# Antibody Fv design against a y4mF family regulator

The target was a y4mF family transcriptional regulator from Pseudomonadaceae, possibly a single domain of the protein. The binding site covered an alanine-rich helical surface, neighbouring strand residues and the acidic C-terminal tail.

Target sequence: MTPEQCAAARALLRWDQATLAEHAGVTRQTISSFERGARTLHPASHDGVEAAFIAAGVEFVENRGVILAKEEE

Starting Fv: VH: QVQLQQPGAELVKPGASVKLSCKASGYTFTDRNMHWVKQRPGHGLEWIGEIDPEDGETNYNEKIQKKATLTADKSSSTAFMQLSSLTSEDSAVYYCARSFPKNLIYVWGAGTTVTVSS VL: DILLTQSPAILSVSPGERVSFSCRASQSVGAFLHWYQQRTNGSPRLLIKYAKYSVSGIPSRFSGSGSGTDFTLSINSVESEDIANYYCQQNFQLPYTFGSGTKLEIK

A model of the two together, with the target as the first chain:
Amino acid sequence: MTPEQCAAARALLRWDQATLAEHAGVTRQTISSFERGARTLHPASHDGVEAAFIAAGVEFVENRGVILAKEEE
Amino acid sequence: QVQLQQPGAELVKPGASVKLSCKASGYTFTDRNMHWVKQRPGHGLEWIGEIDPEDGETNYNEKIQKKATLTADKSSSTAFMQLSSLTSEDSAVYYCARSFPKNLIYVWGAGTTVTVSS
Amino acid sequence: DILLTQSPAILSVSPGERVSFSCRASQSVGAFLHWYQQRTNGSPRLLIKYAKYSVSGIPSRFSGSGSGTDFTLSINSVESEDIANYYCQQNFQLPYTFGSGTKLEIK
């Protein structure tokens, strides 16, 4: 998951950085620094962020895209 | 409604092969992976493998790869698992299960009970 | 292969009690751990996804916690319909694996 994919996934879900941080169990600053490219995510934080997105229905496409899957009712 | 239809039971002889079906409805068959899971009596659950119905790409549990072959037929929205060279250790309930979207095993069929008996 | 160890094998509780199920992974699976319920003669049912996230149609008395190697499923007030086997499952790496299971019994 790239910084650009993270920002795009948040936009698909209409989450701000604070909302993602809460789901992922990290600080908002951690998300902000990662998305600006100022820092990488520690592996545990990276896994937590990806899990939060995937649980919400996001699918990451290689290193270039994101799509939002909807569960059938 | 998402549904996965499996036949209830299969009785087969040792050394034979069986092809188990899993007919999907209520969603676009090619949008989700299909997983297969084995449960022996008194045992837990064992992941057999998965297939992407869009392109037929598979991943198998390496410990059982030579036993099972996964296929999918887009035109009938049906996934298949062929089990070969059956022994008594292959007697089990076999579930198909649809993912969401690819890797989370989510909706389960009712299972097919395979009994291998002479 | 990632081994998932569930303890204890059997939990025996009274109705209305809080119960917790333990799952420990032989190596980190991050948050990629899920919980399933299987009633006698039934198919597994997904209860909790990605360690802690709720699943549509599952009663709110079920909750999950943990990350990395140590995970917990909890029922805050056990009901008779909760008599079942409970399995954890990881999809962090292939092959996907299930825990050995914990059977919940009502006294």

All structures and effects described here came from computational prediction and may not reflect real binding. Numbering runs sequentially along each chain rather than following an antibody scheme.

In the starting model, VL faced the helices around target His23 and Asp47 to Ala55. VH met target Gly57, Glu59 and the stretch from Ala69 to Glu72.

## Trial 1: VL 49 and 92

VL lysine 49 to tyrosine (framework) was paired with VL phenylalanine 92 to tyrosine (CDR-L3). The variant was predicted to be a worse binder than the running best, then the starting design.

Lys49 had rested against target Ala55 and hydrogen-bonded to its backbone, while Phe92 only grazed target Asp47. The variant could not be placed reliably. A rigid ring may have been a poor substitute for the flexible lysine, but the mutations were not separated.

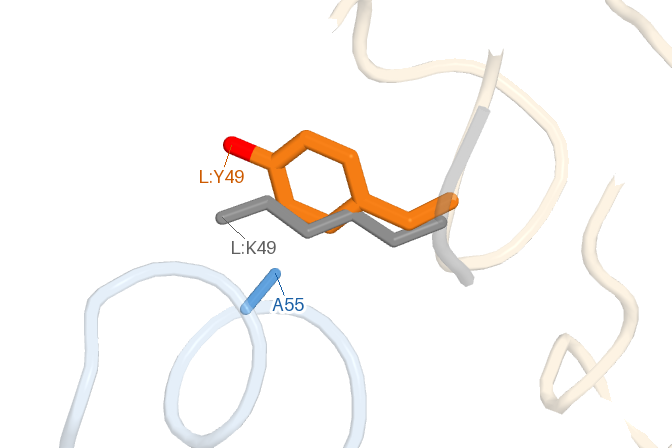
VL lysine 49 to tyrosine near target Ala55, with the old side chain gray, the new one orange and target residues blue. These views use one predicted model apiece and draw its polar contacts as dashes; a bond that most other predictions lack is treated as absent in the text.

## Trial 2: VL 32 and 50

With VL phenylalanine 32 to histidine (CDR-L1) and VL tyrosine 50 to glycine (CDR-L2), the Fv was expected to bind far worse.

Phe32 had covered target Asp47, Ala51 and Ile54, and Tyr50 had covered Ala51, Ile54 and Ala55. No dependable complex emerged. Making one ring more polar and deleting the other probably left this hydrophobic patch without a partner.

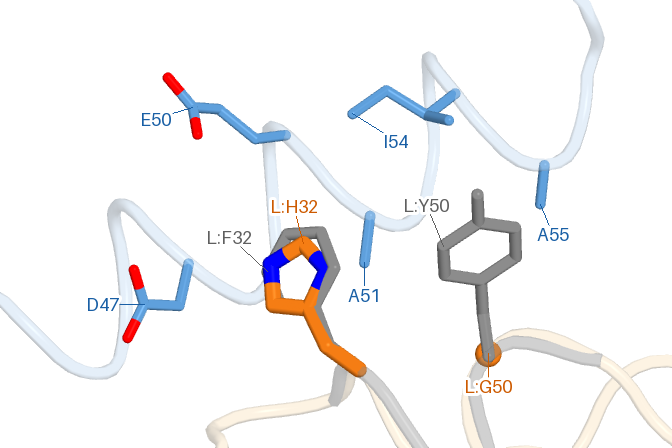
VL phenylalanine 32 to histidine and tyrosine 50 to glycine, overlaid on the earlier pose beside target Ala51, Ile54 and Ala55.

## Trial 3: VH 27 and 106

For VH tyrosine 27 to glutamate (CDR-H1) plus VH tyrosine 106 to asparagine (CDR-H3), the upshot was much weaker predicted binding.

The tyrosines had lain against target Glu72 and Glu71, respectively. The variant's placement was uncertain, but repulsion between the new glutamate and the acidic tail was a plausible cause.

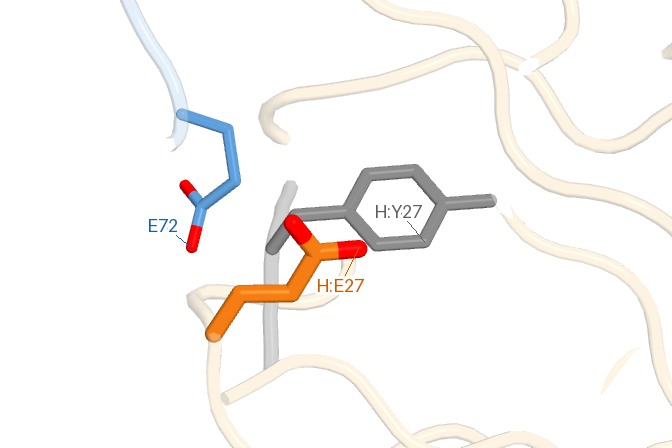
VH tyrosine 27 to glutamate beside target Glu72.

## Trial 4: VL 31 and 53

Given VL alanine 31 to threonine (CDR-L1) and VL tyrosine 53 to asparagine (CDR-L2), the model expected greatly diminished binding.

Ala31 had only brushed target Ala51. Tyr53 had done more, contacting target His23, Ala52 and Ala55 and hydrogen-bonding to the His23 backbone. The model found no convincing arrangement, perhaps because a short, polar asparagine could not span that surface.

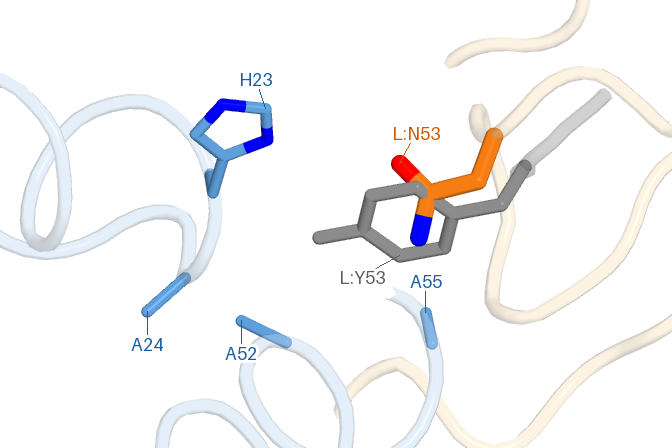
VL tyrosine 53 to asparagine near target His23, Ala52 and Ala55.

## Trial 5: VL 53

The VL tyrosine 53 to arginine variant was predicted to be a far worse binder than the running best.

This mutation alone left the binding geometry unresolved. Arginine is long and can donate hydrogen bonds, so the result suggested that the surface at target His23, Ala52 and Ala55 needed an uncharged ring more than reach or polarity.

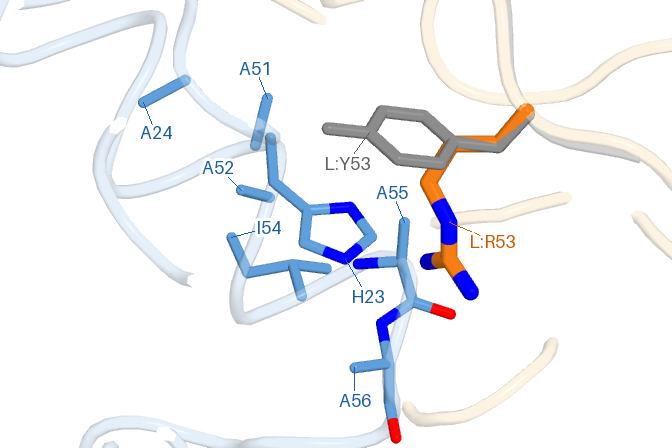
VL tyrosine 53 to arginine, overlaid on the earlier pose near target His23, Ala52 and Ala55.

## Trial 6: VL 49 and 52

With VL lysine 49 to arginine and VL lysine 52 to histidine (CDR-L2), the Fv was expected to bind worse.

The lysines had hydrogen-bonded to the backbone of target Ala55 and His23, respectively. The variant had no trustworthy fit. Bulkier arginine or shorter histidine may have missed those backbone partners. Like all the preceding mutations, these were dropped.

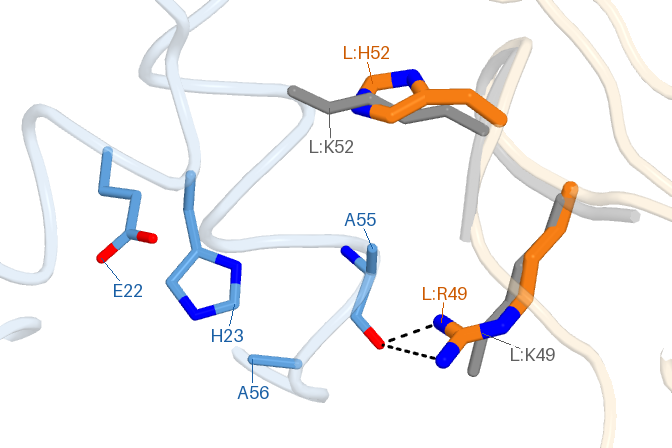
VL lysine 49 to arginine and lysine 52 to histidine near target His23 and Ala55.

## Trial 7: VL 50 and 92

For VL tyrosine 50 to phenylalanine plus VL phenylalanine 92 to arginine, the upshot was stronger predicted binding. This became the running best.

Phe50 kept the contacts with target Ala51, Ile54 and Ala55, so the hydroxyl seemed dispensable. Arg92 turned a marginal contact with target Asp47 into a salt bridge. Either mutation could have driven the gain, which came despite VH Phe100, Pro101 and Tyr106 losing contact with target Gly57, Ala69 and Glu71, respectively.

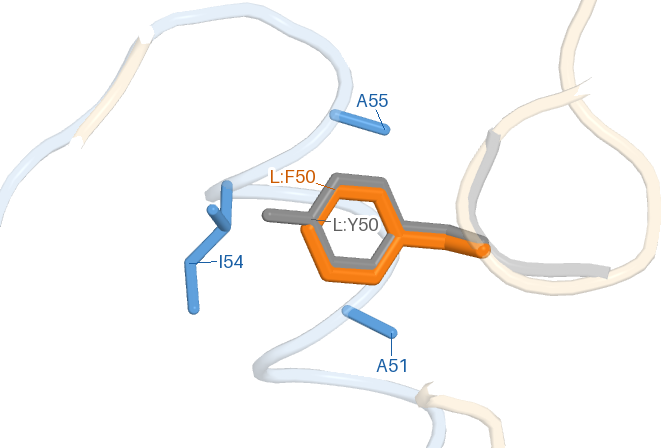
VL tyrosine 50 to phenylalanine against target Ala51, Ile54 and Ala55.

## Trial 8: VH 100 and VL 53

Given VH phenylalanine 100 to arginine (CDR-H3) and VL tyrosine 53 to phenylalanine, the model expected diminished binding.

Arg100 gained a salt bridge to target Glu71 and a hydrogen bond to the Lys70 backbone, but gave up the ring's close fit along Ala69 to Glu71. Phe53 lost the hydrogen bond to target His23, lying against that residue while still covering Ala52 and Ala55. The pair was not kept.

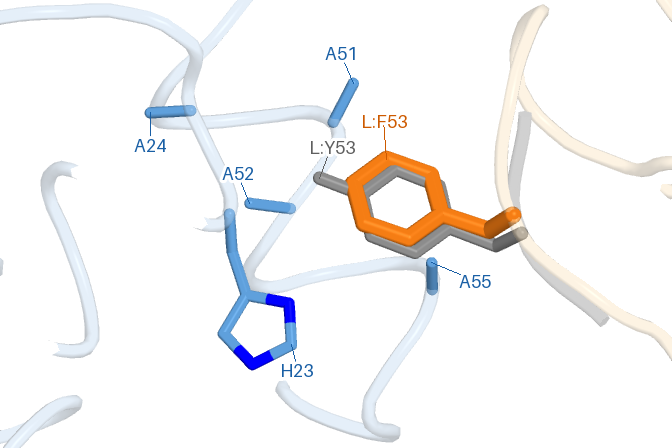
VL tyrosine 53 to phenylalanine near target His23, Ala52 and Ala55.

## Trial 9: VL 30 and 53

The variant with VL glycine 30 to methionine (CDR-L1) and VL tyrosine 53 to aspartate was predicted to be a far worse binder than the running best.

Gly30 had sat just within reach of target Asp47. The variant could not be positioned with any certainty. Aspartate would put a charge against target Ala52 and Ala55, a likely penalty, although methionine may also have contributed.

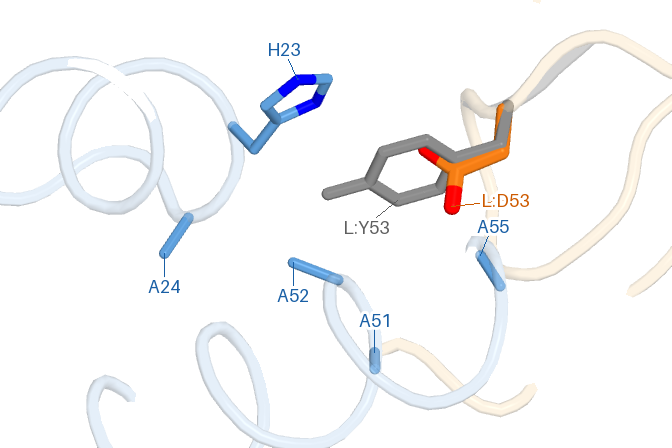
VL tyrosine 53 to aspartate, overlaid on the earlier pose near target His23, Ala52 and Ala55.

## Trial 10: VL 53

With VL tyrosine 53 to phenylalanine alone, the Fv was expected to bind better, and the mutation was carried forward.

The ring again lay against target His23, Ala52 and Ala55 without the hydrogen bond. Nonpolar coverage evidently mattered more here than the hydroxyl. This also pointed to VH Arg100 as the liability in trial 8, despite its salt bridge.

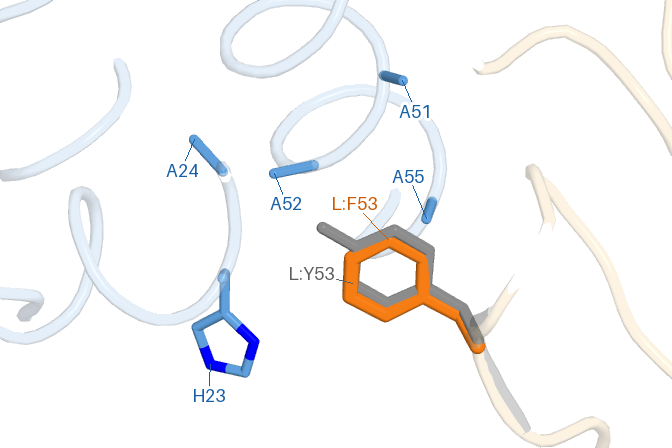
VL tyrosine 53 to phenylalanine against target His23, Ala52 and Ala55.

## Trial 11: VH 100 and VL 32

For VH phenylalanine 100 to tryptophan plus VL phenylalanine 32 to tryptophan, the upshot was weaker predicted binding.

Trp100 kept target Ala69 to Glu71 and added Gly57, while Trp32 met target Ile54 just as phenylalanine had. VH framework Val2 also reached target Glu72. These contacts did not explain the decline, and the running best stood.

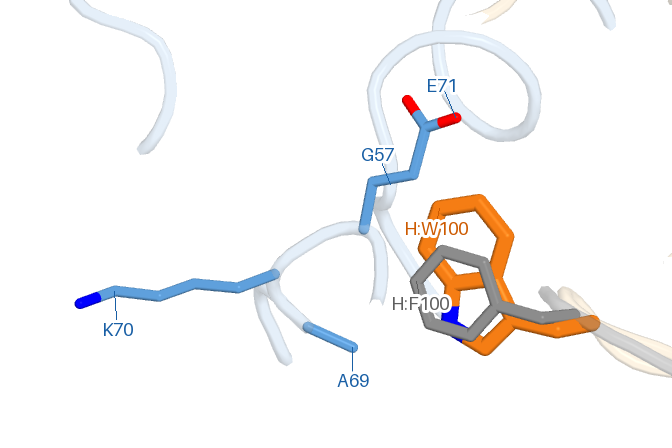
VH phenylalanine 100 to tryptophan beside target Gly57, Ala69, Lys70 and Glu71.

## Trial 12: VH 100 and 101

Given VH phenylalanine 100 to leucine and VH proline 101 to phenylalanine, both in CDR-H3, the model expected greatly diminished binding.

Phe100 had lined target Ala69 to Glu71, and Pro101 had touched target Ile54. No reliable complex was obtained. Leucine offers less flat surface, and removing proline may have reshaped the loop.

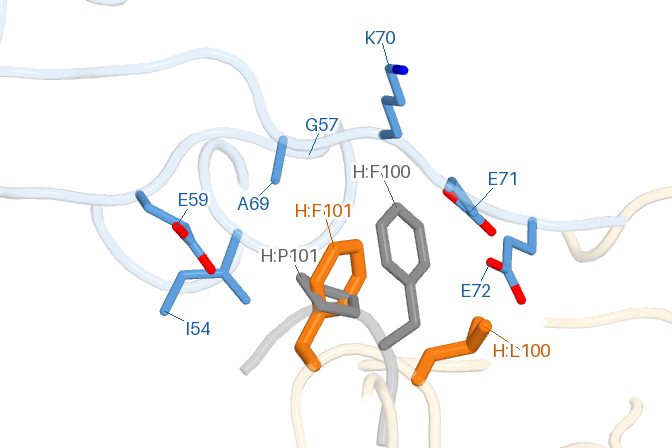
VH phenylalanine 100 to leucine and proline 101 to phenylalanine near target Ile54 and Ala69 to Glu71.

## Trial 13: VH 27 and 98

The variant with VH tyrosine 27 to threonine and VH arginine 98 to tyrosine (CDR-H3) was predicted to be a far worse binder than the running best.

Tyr27 had by then only skimmed target Glu72, whereas Arg98 formed a salt bridge with target Glu71. Neither replacement contacted the target consistently. Losing a positive charge beside the acidic tail was the likelier cause.

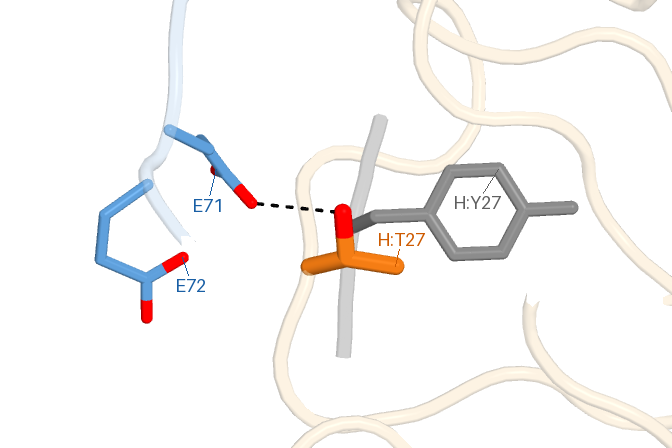
VH tyrosine 27 to threonine near target Glu71 and Glu72.

## Trial 14: VH 98 and 100

With VH arginine 98 to lysine and VH phenylalanine 100 to tryptophan, the Fv was expected to bind better. Both mutations were kept.

Lys98 preserved the charge but moved the salt bridge from target Glu71 to Glu72. Trp100 extended the ring's coverage to target Ala56 and Gly57 and hydrogen-bonded to the backbone of Ala69 and Lys70.

Elsewhere in VH, Arg32 formed a salt bridge with target Glu72, Val2 touched that residue, and Asp31 no longer sat unfavorably close to it. Pro101 reached target Gly57. Set against trial 11, this suggested that the value of Trp100 depended on its partners.

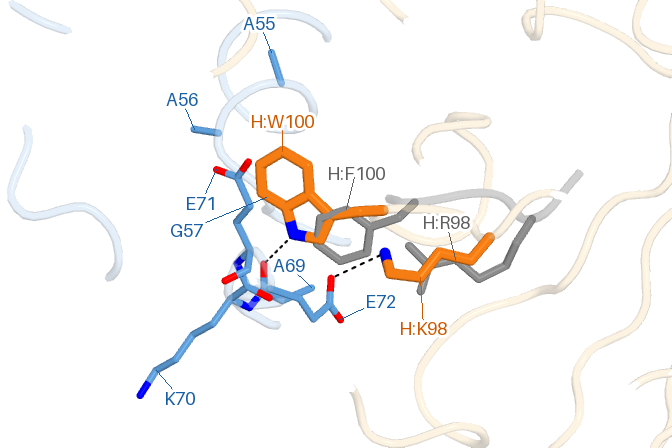
VH arginine 98 to lysine and phenylalanine 100 to tryptophan near target Ala56, Gly57 and Ala69 to Glu72.

## Trial 15: VH 106 and VL 32

For VH tyrosine 106 to asparagine plus VL phenylalanine 32 to tryptophan, the upshot was stronger predicted binding, giving a new running best.

Tyr106 had touched and hydrogen-bonded to target Glu71, while Asn106 merely grazed Glu72. The larger Trp32 kept target Ile54 and added Asp47. VH Pro101 shifted from target Gly57 and Glu59 to Ala55.

Both mutations had appeared in pairs that fared worse, so context probably mattered. Tolerance of Asn106 here made VH Glu27 the stronger suspect in trial 3.

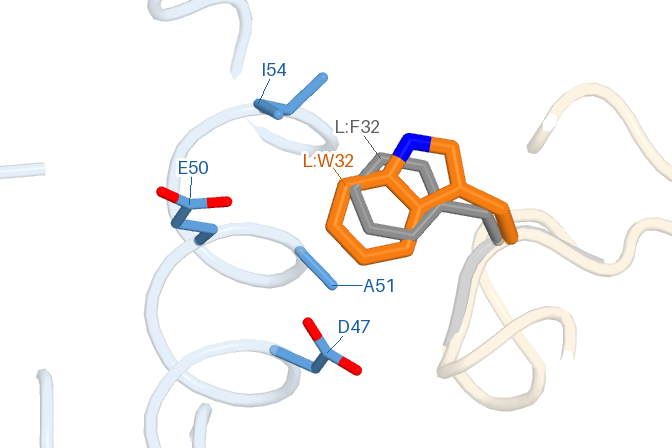
VL phenylalanine 32 to tryptophan beside target Asp47 and Ile54.

## Trial 16: VH 102

Given VH lysine 102 to tyrosine (CDR-H3), the model expected greatly diminished binding, and the mutation was dropped.

Lys102 had lain against target Glu59. Tyr102 kept that contact, added Ile54 and hydrogen-bonded to the Phe60 backbone, while VH Asp31 gained a salt bridge to target Lys70. However, VH Trp100 traded target Ala56 and Gly57 for Ala69 and Glu72, and VH Lys98 no longer nestled against Glu72. That rearrangement, or the lost charge near Glu59, may have outweighed the additions.

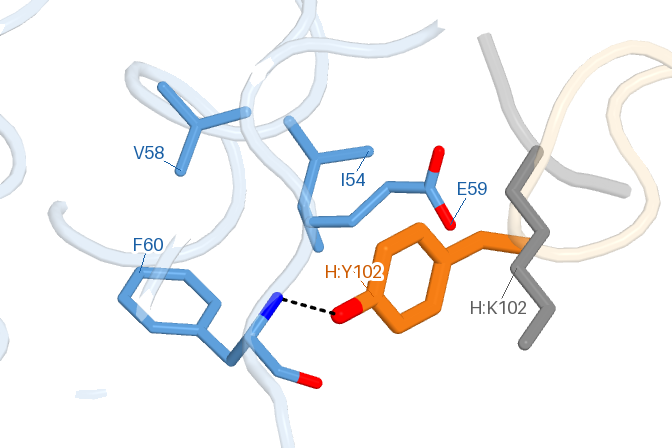
VH lysine 102 to tyrosine near target Ile54, Glu59 and Phe60.

## Final design and what the target wants

The best design came from trial 15 and was predicted to bind far better than the start, with a confidently modelled interface. It had acquired VH Lys98, Trp100 and Asn106, and VL Trp32, Phe50, Phe53 and Arg92.

Final Fv: VH: QVQLQQPGAELVKPGASVKLSCKASGYTFTDRNMHWVKQRPGHGLEWIGEIDPEDGETNYNEKIQKKATLTADKSSSTAFMQLSSLTSEDSAVYYCAKSWPKNLINVWGAGTTVTVSS VL: DILLTQSPAILSVSPGERVSFSCRASQSVGAWLHWYQQRTNGSPRLLIKFAKFSVSGIPSRFSGSGSGTDFTLSINSVESEDIANYYCQQNRQLPYTFGSGTKLEIK

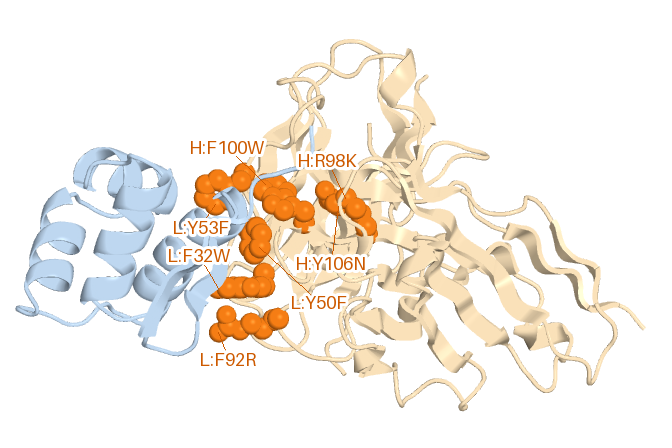
The final complex, with the target pale blue, the Fv pale orange and side chains that differ from the start as orange spheres.

The predictions favored aromatic rings at VL 32, 50 and 53 over the helical patch of target Ala51, Ala52, Ile54 and Ala55. Phenylalanine at VL 53 was the clearest individual gain. They also favored keeping VL Lys49 and Lys52 for backbone hydrogen bonds, and a large ring at VH 100 spanning target Ala56, Gly57 and the start of the tail, with Pro101 beside it.

Around that core, they favored positive charges facing target acids: VL Arg92 at Asp47, VH Lys102 at Glu59, and VH Arg32 and Lys98 at Glu72. They disfavored small, polar or charged replacements for the core rings, added negative charge near the tail, and removal of the positive charges at VH 98 or 102. Most mutations were tested in pairs, so these preferences remained largely inferences.